Tuning a nanobody against a DUF1850 domain-containing protein

The nanobody covers a largely acidic surface of strands and adjoining loops, with a few hydrophobic spots, on a DUF1850 domain-containing protein from Bacillales. All structures and outcomes here are computed, and none has been tested experimentally.

Target: MHHFMKKYAAILAGLTLLFWSLQANQTPELTITSNKTNEILWSKPVEQGDLFTIRFTHSVERTEVDEVLRIGDGNLVIDSTIYESFGAGLPFDIEEGQKMKTEDGKVTIENINREIPFMDLFIGQVIANHTLIIEEEEIPLKSLSEPGTSVRFSVTDESRVQSFFRRLLQFE

Starting nanobody: QVQLVESGGGLVQVGGSLRLSCVVSGSYSGIYSIGWYRQAPGKRREMVADITNYDNPNYAGSVKGRFTISRDNAKKTSYLQMNNVKPEDTGVYYCRLNSRSKYWGQGTQVTVSS

This is the structural model for those sequences.
């Protein structure tokens, strides 16, 4: 009896320590949340300094635009914007510290470096085709939420255990 | 396909200076950042400094004002100048290239001794 209870208590203590280690080992995640339902639609573990891009088609110029963002310290940072060249003059007023560069038929506004706590985005209904590009993934936002709805990009802290259970519950 | 080789690590006394180098080889294109991350024993890897190919450097708060990241495009090399080092700067320093994929070097040990 005493040996069995000691062995059982040691196993429970070990499982508790493992659970605590997994909870304490929280990592930031880039999270897309529905502004309508508050459900997490997509998430990915990230590190400060990671880059991602929101690509869309400009409604007026009908050309591709890339918004390049960076994972900050609990926030997002707008790094640069890349436009395909226009036939008509460029519509840019460059703020102090920003730099305009033209290369390979594209115009880039560099060094924007604007911190934002989150980014809200309407999913385009017609031509915008907003797409998240992160590492080797390209995710059309319309695959996450219906066009005409709004989503929020944010950096959240989530444990590996919480992330696992959240993903598991979303598959039903 | 992309390879990163770090050098310049070693033993340094508190308050001293050390310069790390990272040579990048292989093909990559588009938007990228190159930076330095470190990991102390029993701790999570953390960003130290990085810089995008649009020349906006970013630093962890713990190293701001002491460390400087730079790059030399002609040599495909990134540098981390570590000044006024502290014991908490001890760890393995990894160079990273972040583009459509993440590429890591093998790491170089920095040990700060009193």

Numbering runs sequentially along each chain, with no antibody scheme, and every change is in the binder. Initially, the binder's CDR3 faces target Glu47, Asp50, Glu135, Glu136 and Glu138. CDR2 lies across the strands bearing target Arg70, Ser80 and Glu110, CDR1 reaches target Val68 and Ile82, and the framework meets target Gln26, Thr27, Glu47 and Gln48. This design is the first running best.

With Asn56→Gly/Arg96→Gly, predicted affinity is far lower. Binder Arg96 in CDR3 normally forms salt bridges with target Glu47 and Asp50 and hydrogen-bonds to the backbone of target Gly49, while binder Asn56 in CDR2 bonds to target Asn113. Glycine has no side chain for either job, and no reliable complex emerges. Losing the arginine is a likely cause, though it is not tested alone.

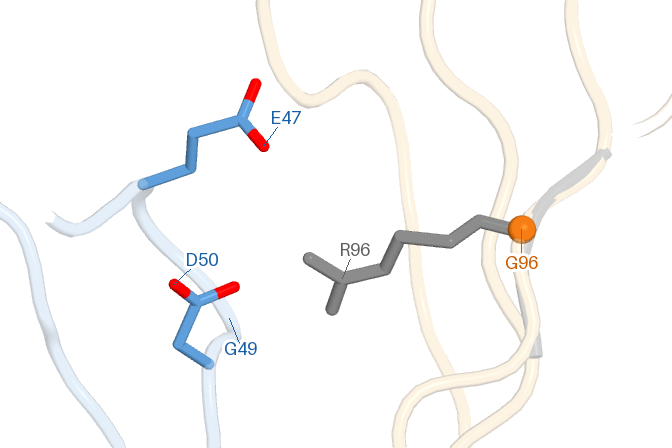
Arg96→Gly overlaid on the earlier pose, with the old side chain gray, the new residue orange, and target Glu47, Gly49 and Asp50 blue. The close-ups each come from a single predicted structure, whose polar contacts are dashed; the text goes by what most predictions agree on, which may be fewer bonds.

Tyr32→Pro/Asp50→Arg sends computed binding sharply down. Binder Tyr32 in CDR1 only grazes target Leu51, as binder Asp50 in CDR2 does target Gly49, so these contacts hardly explain why the variant cannot be placed convincingly. Proline might distort CDR1, or the new arginine might repel target Arg70.

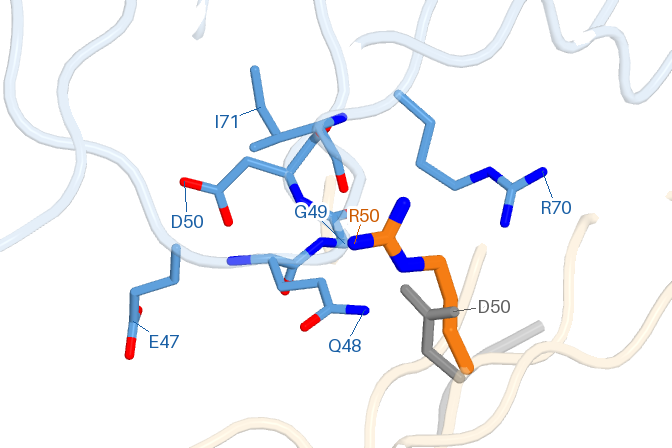
Binder Asp50→Arg overlaid on the earlier pose, near target Gln48, Gly49 and Arg70.

The predicted effect of Asp50→Leu/Tyr54→Lys/Asn56→Lys/Lys102→Arg is strongly negative. In the running best, binder Tyr54 in CDR2 rests against target Ser80, Thr108 and Glu110, and binder Lys102 in CDR3 pairs with target Glu47, Asp50 and Glu135. Flexible lysines may be poor substitutes for the flat ring and short amide in CDR2, but the variant's position is too uncertain to tell.

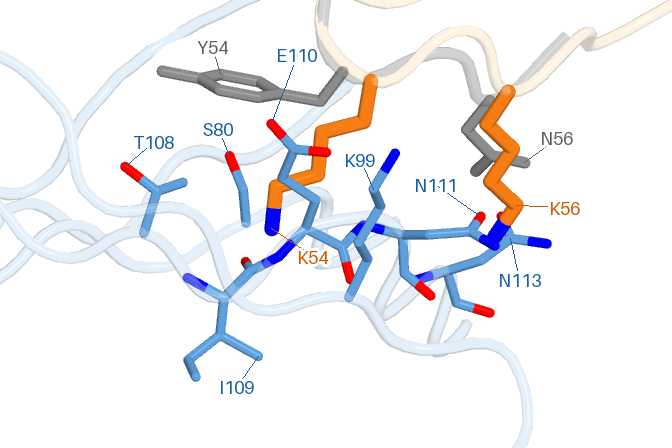
Tyr54→Lys/Asn56→Lys overlaid on the earlier pose, beside target Ser80, Thr108, Glu110 and Asn113.

For Tyr32→Phe/Tyr54→Trp/Asn56→Pro/Arg96→Lys, predicted affinity is much lower, and the binding mode is unresolved. Lysine keeps the charge at binder position 96 but lacks arginine's broad hydrogen-bonding head. Proline removes the amide facing target Asn113, and tryptophan needs more room than tyrosine. Any of these could contribute.

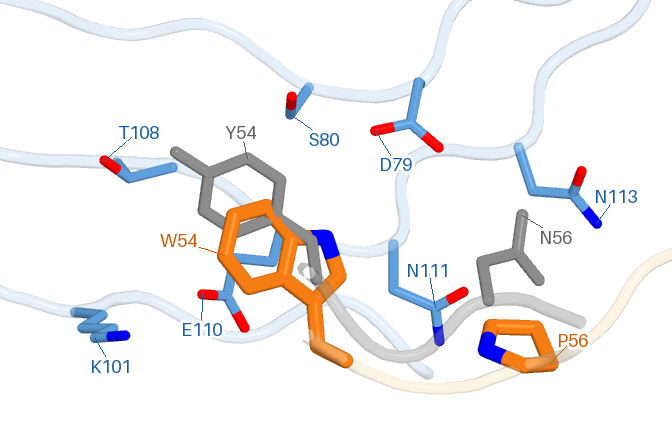
Tyr54→Trp/Asn56→Pro overlaid on the earlier pose, with target Ser80, Thr108, Glu110 and Asn113.

Tyr32→Arg/Ser33→Thr/Asn98→Tyr/Ser101→Gly has a large negative predicted effect. Binder Ser33 in CDR1 and Asn98 in CDR3 skim target Gly49 and Leu51, where a bulky tyrosine may not fit. Binder Ser101 hydrogen-bonds to target Glu136, and glycine lacks its hydroxyl. Without a dependable complex, both explanations remain guesses.

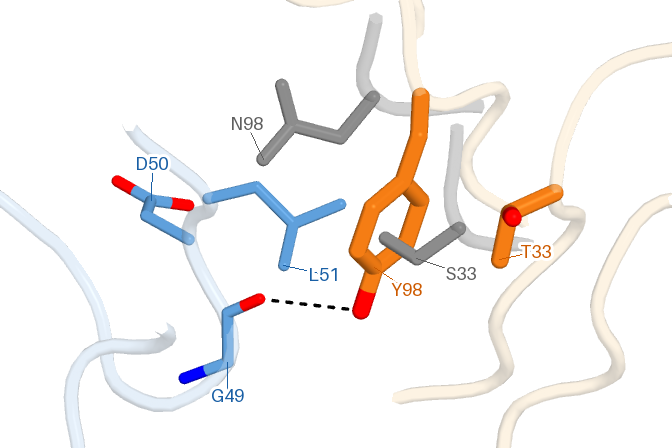
Asn98→Tyr/Ser33→Thr beside target Gly49, Asp50 and Leu51.

With Ser33→Asn/Tyr54→Asn/Asn58→Asp/Arg100→Ser, computed binding goes far down, leaving no clear docking arrangement. The binder gives up the Tyr54 ring and the CDR3 arginine that pairs with target Glu138. It also gains an acid at CDR2 position 58, which had brushed target Gln48 and Arg70. Reduced packing and a more negative charge plausibly suit this acidic surface poorly.

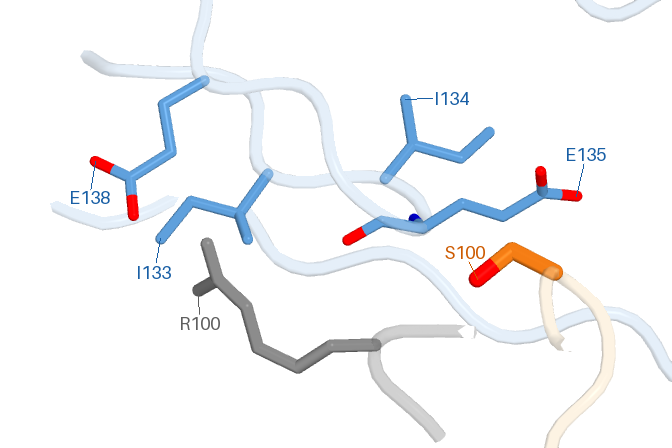
Arg100→Ser overlaid on the earlier pose, near target Ile133, Glu135 and Glu138.

Ser33→Val/Asp55→Gly/Asn98→Ser/Arg100→Ala gives lower predicted affinity. Binder Val33 now sits against target Leu51, while binder Ser98 stays in light contact and Gly55 makes no lasting contact. Binder position 100 trades its salt bridge to target Glu138 for a backbone hydrogen bond with target Glu136. Binder Tyr54 shifts from target Ser80 and Thr108 to target Asp79 and Asn111, and binder Arg44 loses its packing against target Thr27. No single cause stands out, and the starting design remains the running best.

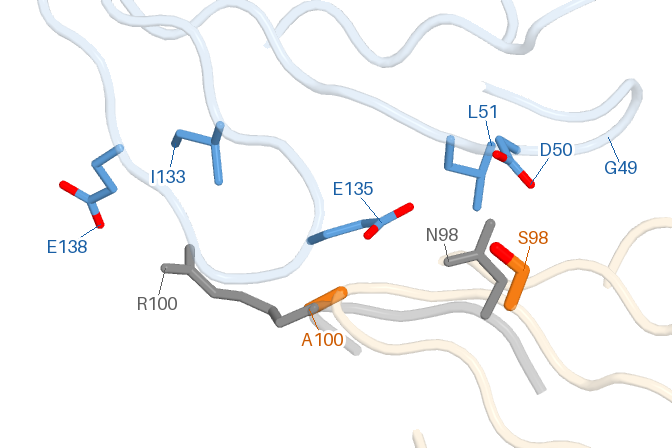
Arg100→Ala/Asn98→Ser with target Gly49, Asp50, Leu51, Glu135 and Glu138.

For Ile31→Trp/Thr52→Val/Ser101→Gly/Lys102→Arg, the predicted effect is heavily negative. Binder Ile31 in CDR1 nestles against target Val68 and Ile82, a hydrophobic spot that tryptophan may overfill. The changes also remove hydroxyls from binder Thr52, beside target Arg70, and binder Ser101, beside target Glu136. The new contacts cannot be read reliably.

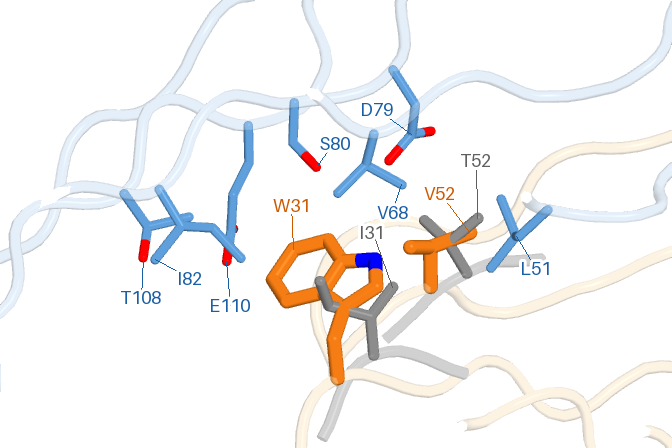
Ile31→Trp/Thr52→Val near target Val68, Asp79, Ser80 and Ile82.

Asn98→Asp/Lys102→Arg takes computed binding steeply down, with no trustworthy placement. The new aspartate would put negative charge near target Asp50. Arginine stays positive, but may not fit among target Glu47, Asp50 and Glu135 as lysine's compact tip does. Either change could be responsible.

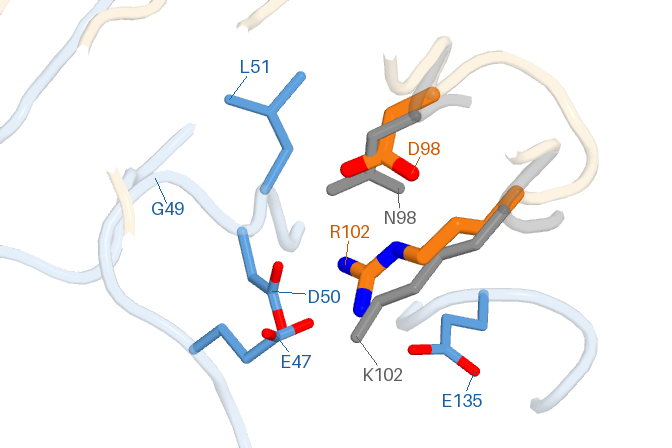
Lys102→Arg/Asn98→Asp overlaid on the earlier pose, among target Glu47, Asp50 and Glu135.

With Tyr28→Phe/Arg100→Lys, predicted affinity is higher, and this becomes the running best. Binder position 28 in CDR1 has no persistent contact before or after. Binder Lys100, like the earlier alanine, exchanges the salt bridge to target Glu138 for a backbone bond to target Glu136, so that bridge seems dispensable. Elsewhere, binder Asp50 gains a salt bridge with target Arg70 and binder Thr52 a hydrogen bond to target Asp79, while some packing against target Thr27, Ser80 and Asn113 disappears. The benefit may come from this rearrangement.

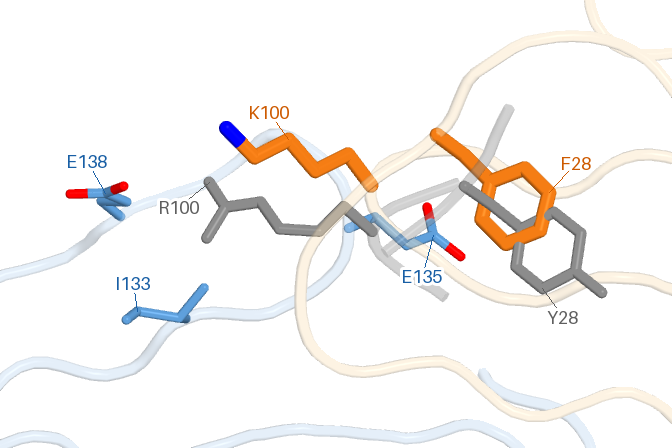
Arg100→Lys/Tyr28→Phe with target Ile133, Glu135 and Glu138.

Adding Gly30→Ser/Ser33→Val/Asn53→Ser/Asn98→Ser makes computed binding go up, and the changes carry forward. Binder Ser33 already leans on target Leu51 in this background, and valine also reaches target Arg70, plausibly giving better nonpolar packing. Binder Ser30 and Ser53 have no stable partners, and binder Ser98 remains peripheral. CDR2 loses its new bonds to target Arg70 and Asp79, but binder Thr52 settles against that arginine, and binder Tyr54 and Asn56 engage target Asn111. The same changes at 33 and 98 appeared in an earlier losing variant, so their context probably matters.

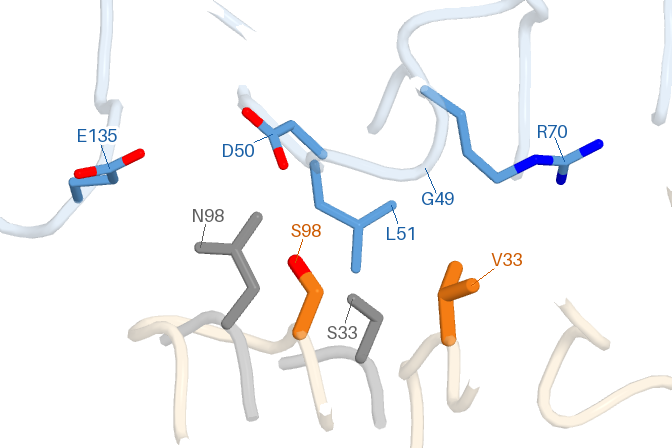
Ser33→Val/Asn98→Ser beside target Gly49, Asp50, Leu51 and Arg70.

Ile31→Tyr/Tyr54→Lys/Ser98→Leu/Ser99→Val leaves predicted affinity far lower and the complex ill defined. Lysine replaces the ring lying against target Asp79, Glu110 and Asn111. Larger side chains also arrive at binder position 31, by target Ile82, and at 98 and 99, by target Leu51. Lost packing and crowding are both plausible.

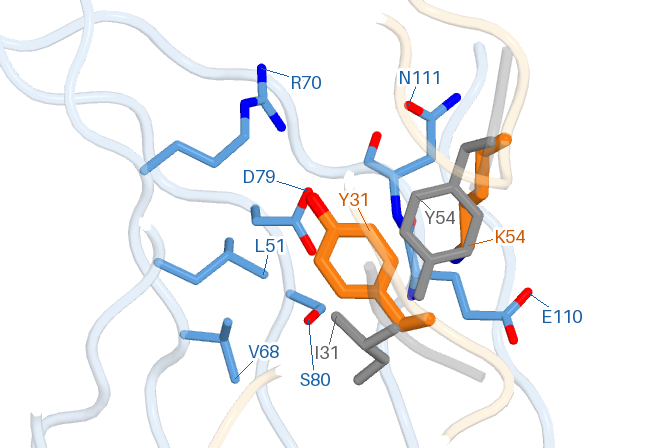
Ile31→Tyr/Tyr54→Lys overlaid on the earlier pose, near target Val68, Asp79, Glu110 and Asn111.

The predicted effect of Tyr32→Phe/Asn56→Asp/Arg96→Gln/Ser101→Ala is strongly negative, and no credible binding geometry remains. Neutral glutamine cannot form salt bridges with target Glu47 and Asp50, and alanine has no hydroxyl for target Glu136. Aspartate replaces the amide that bonds to target Asn111. Together these probably erode the polar match to the target.

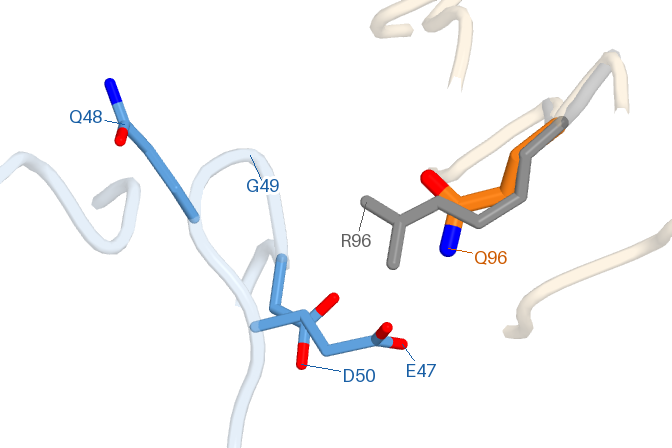
Arg96→Gln overlaid on the earlier pose, facing target Glu47, Gln48, Gly49 and Asp50.

With Ile34→Leu/Ser99→Thr, computed binding is essentially unchanged, so the running best stays. Binder position 34 in CDR1 makes no sustained contact either way, and threonine at 99 in CDR3 brushes target Leu51 just as serine does. Binder Asn56 loses its packing against target Asn113 at no evident cost.

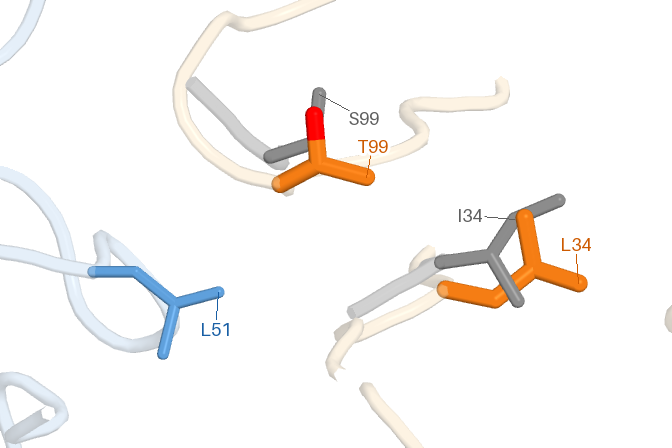
Ser99→Thr/Ile34→Leu with target Leu51.

Ile34→Leu/Asp55→Gly/Pro57→Ile/Ser99→Thr gives higher predicted affinity and becomes the running best. Of the changed residues, only Thr99 has even a light contact, with target Leu51. However, binder Tyr54 regains target Ser80, and binder Lys102 adds packing against target Asp50. Since the changes at 34 and 99 were neutral as a pair, the CDR2 changes at 55 and 57 probably matter, perhaps by letting that loop settle differently.

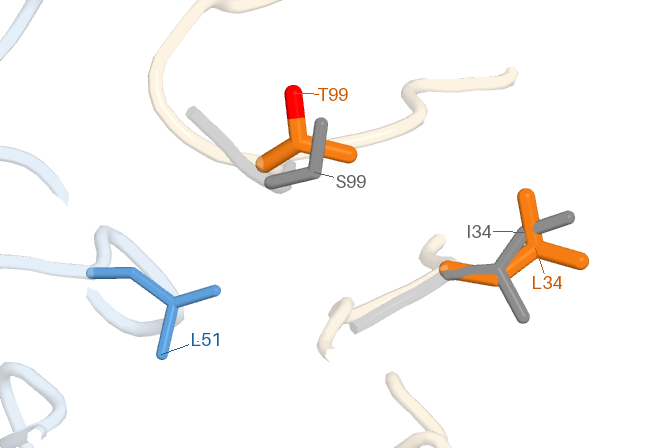
Ser99→Thr/Ile34→Leu in this variant, with target Leu51.

That design is the overall best, with a confidently modelled interface and far higher predicted affinity than the start. It carries Tyr28→Phe/Gly30→Ser/Ser33→Val/Ile34→Leu/Asn53→Ser/Asp55→Gly/Pro57→Ile/Asn98→Ser/Ser99→Thr/Arg100→Lys.

Final nanobody: QVQLVESGGGLVQVGGSLRLSCVVSGSFSSIYVLGWYRQAPGKRREMVADITSYGNINYAGSVKGRFTISRDNAKKTSYLQMNNVKPEDTGVYYCRLSTKSKYWGQGTQVTVSS

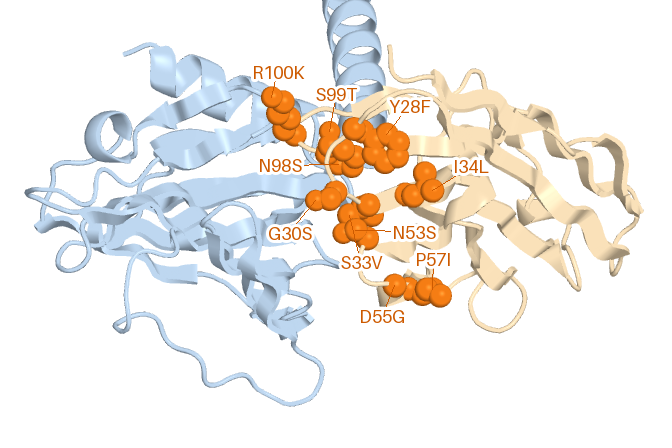
The final complex, with the target pale blue, the binder pale orange, and side chains that differ from the start as orange spheres.

The predictions favor a binder that meets target Glu47, Asp50 and Glu135 with positive charge, supplied by binder Arg96 and Lys102 and supported by framework Arg45. They also favor keeping binder Ser101 for target Glu136, the binder's Tyr54 ring across target Asp79, Ser80 and Glu110, and its Asn56 amide for target Asn111 and Asn113. Modest aliphatic side chains, binder Ile31 and Val33, suit target Ile82 and Leu51, while framework Tyr37 and Met47 hold target Gln48.

Predicted gains come from changes around this core, often at positions with little direct contact. The predictions argue against replacing binder residues 54, 56, 96, 101 or 102, even conservatively, against aromatics at 31, and against bulk or negative charge at 98. Each of those changes came with others, so these are patterns across variants rather than isolated effects.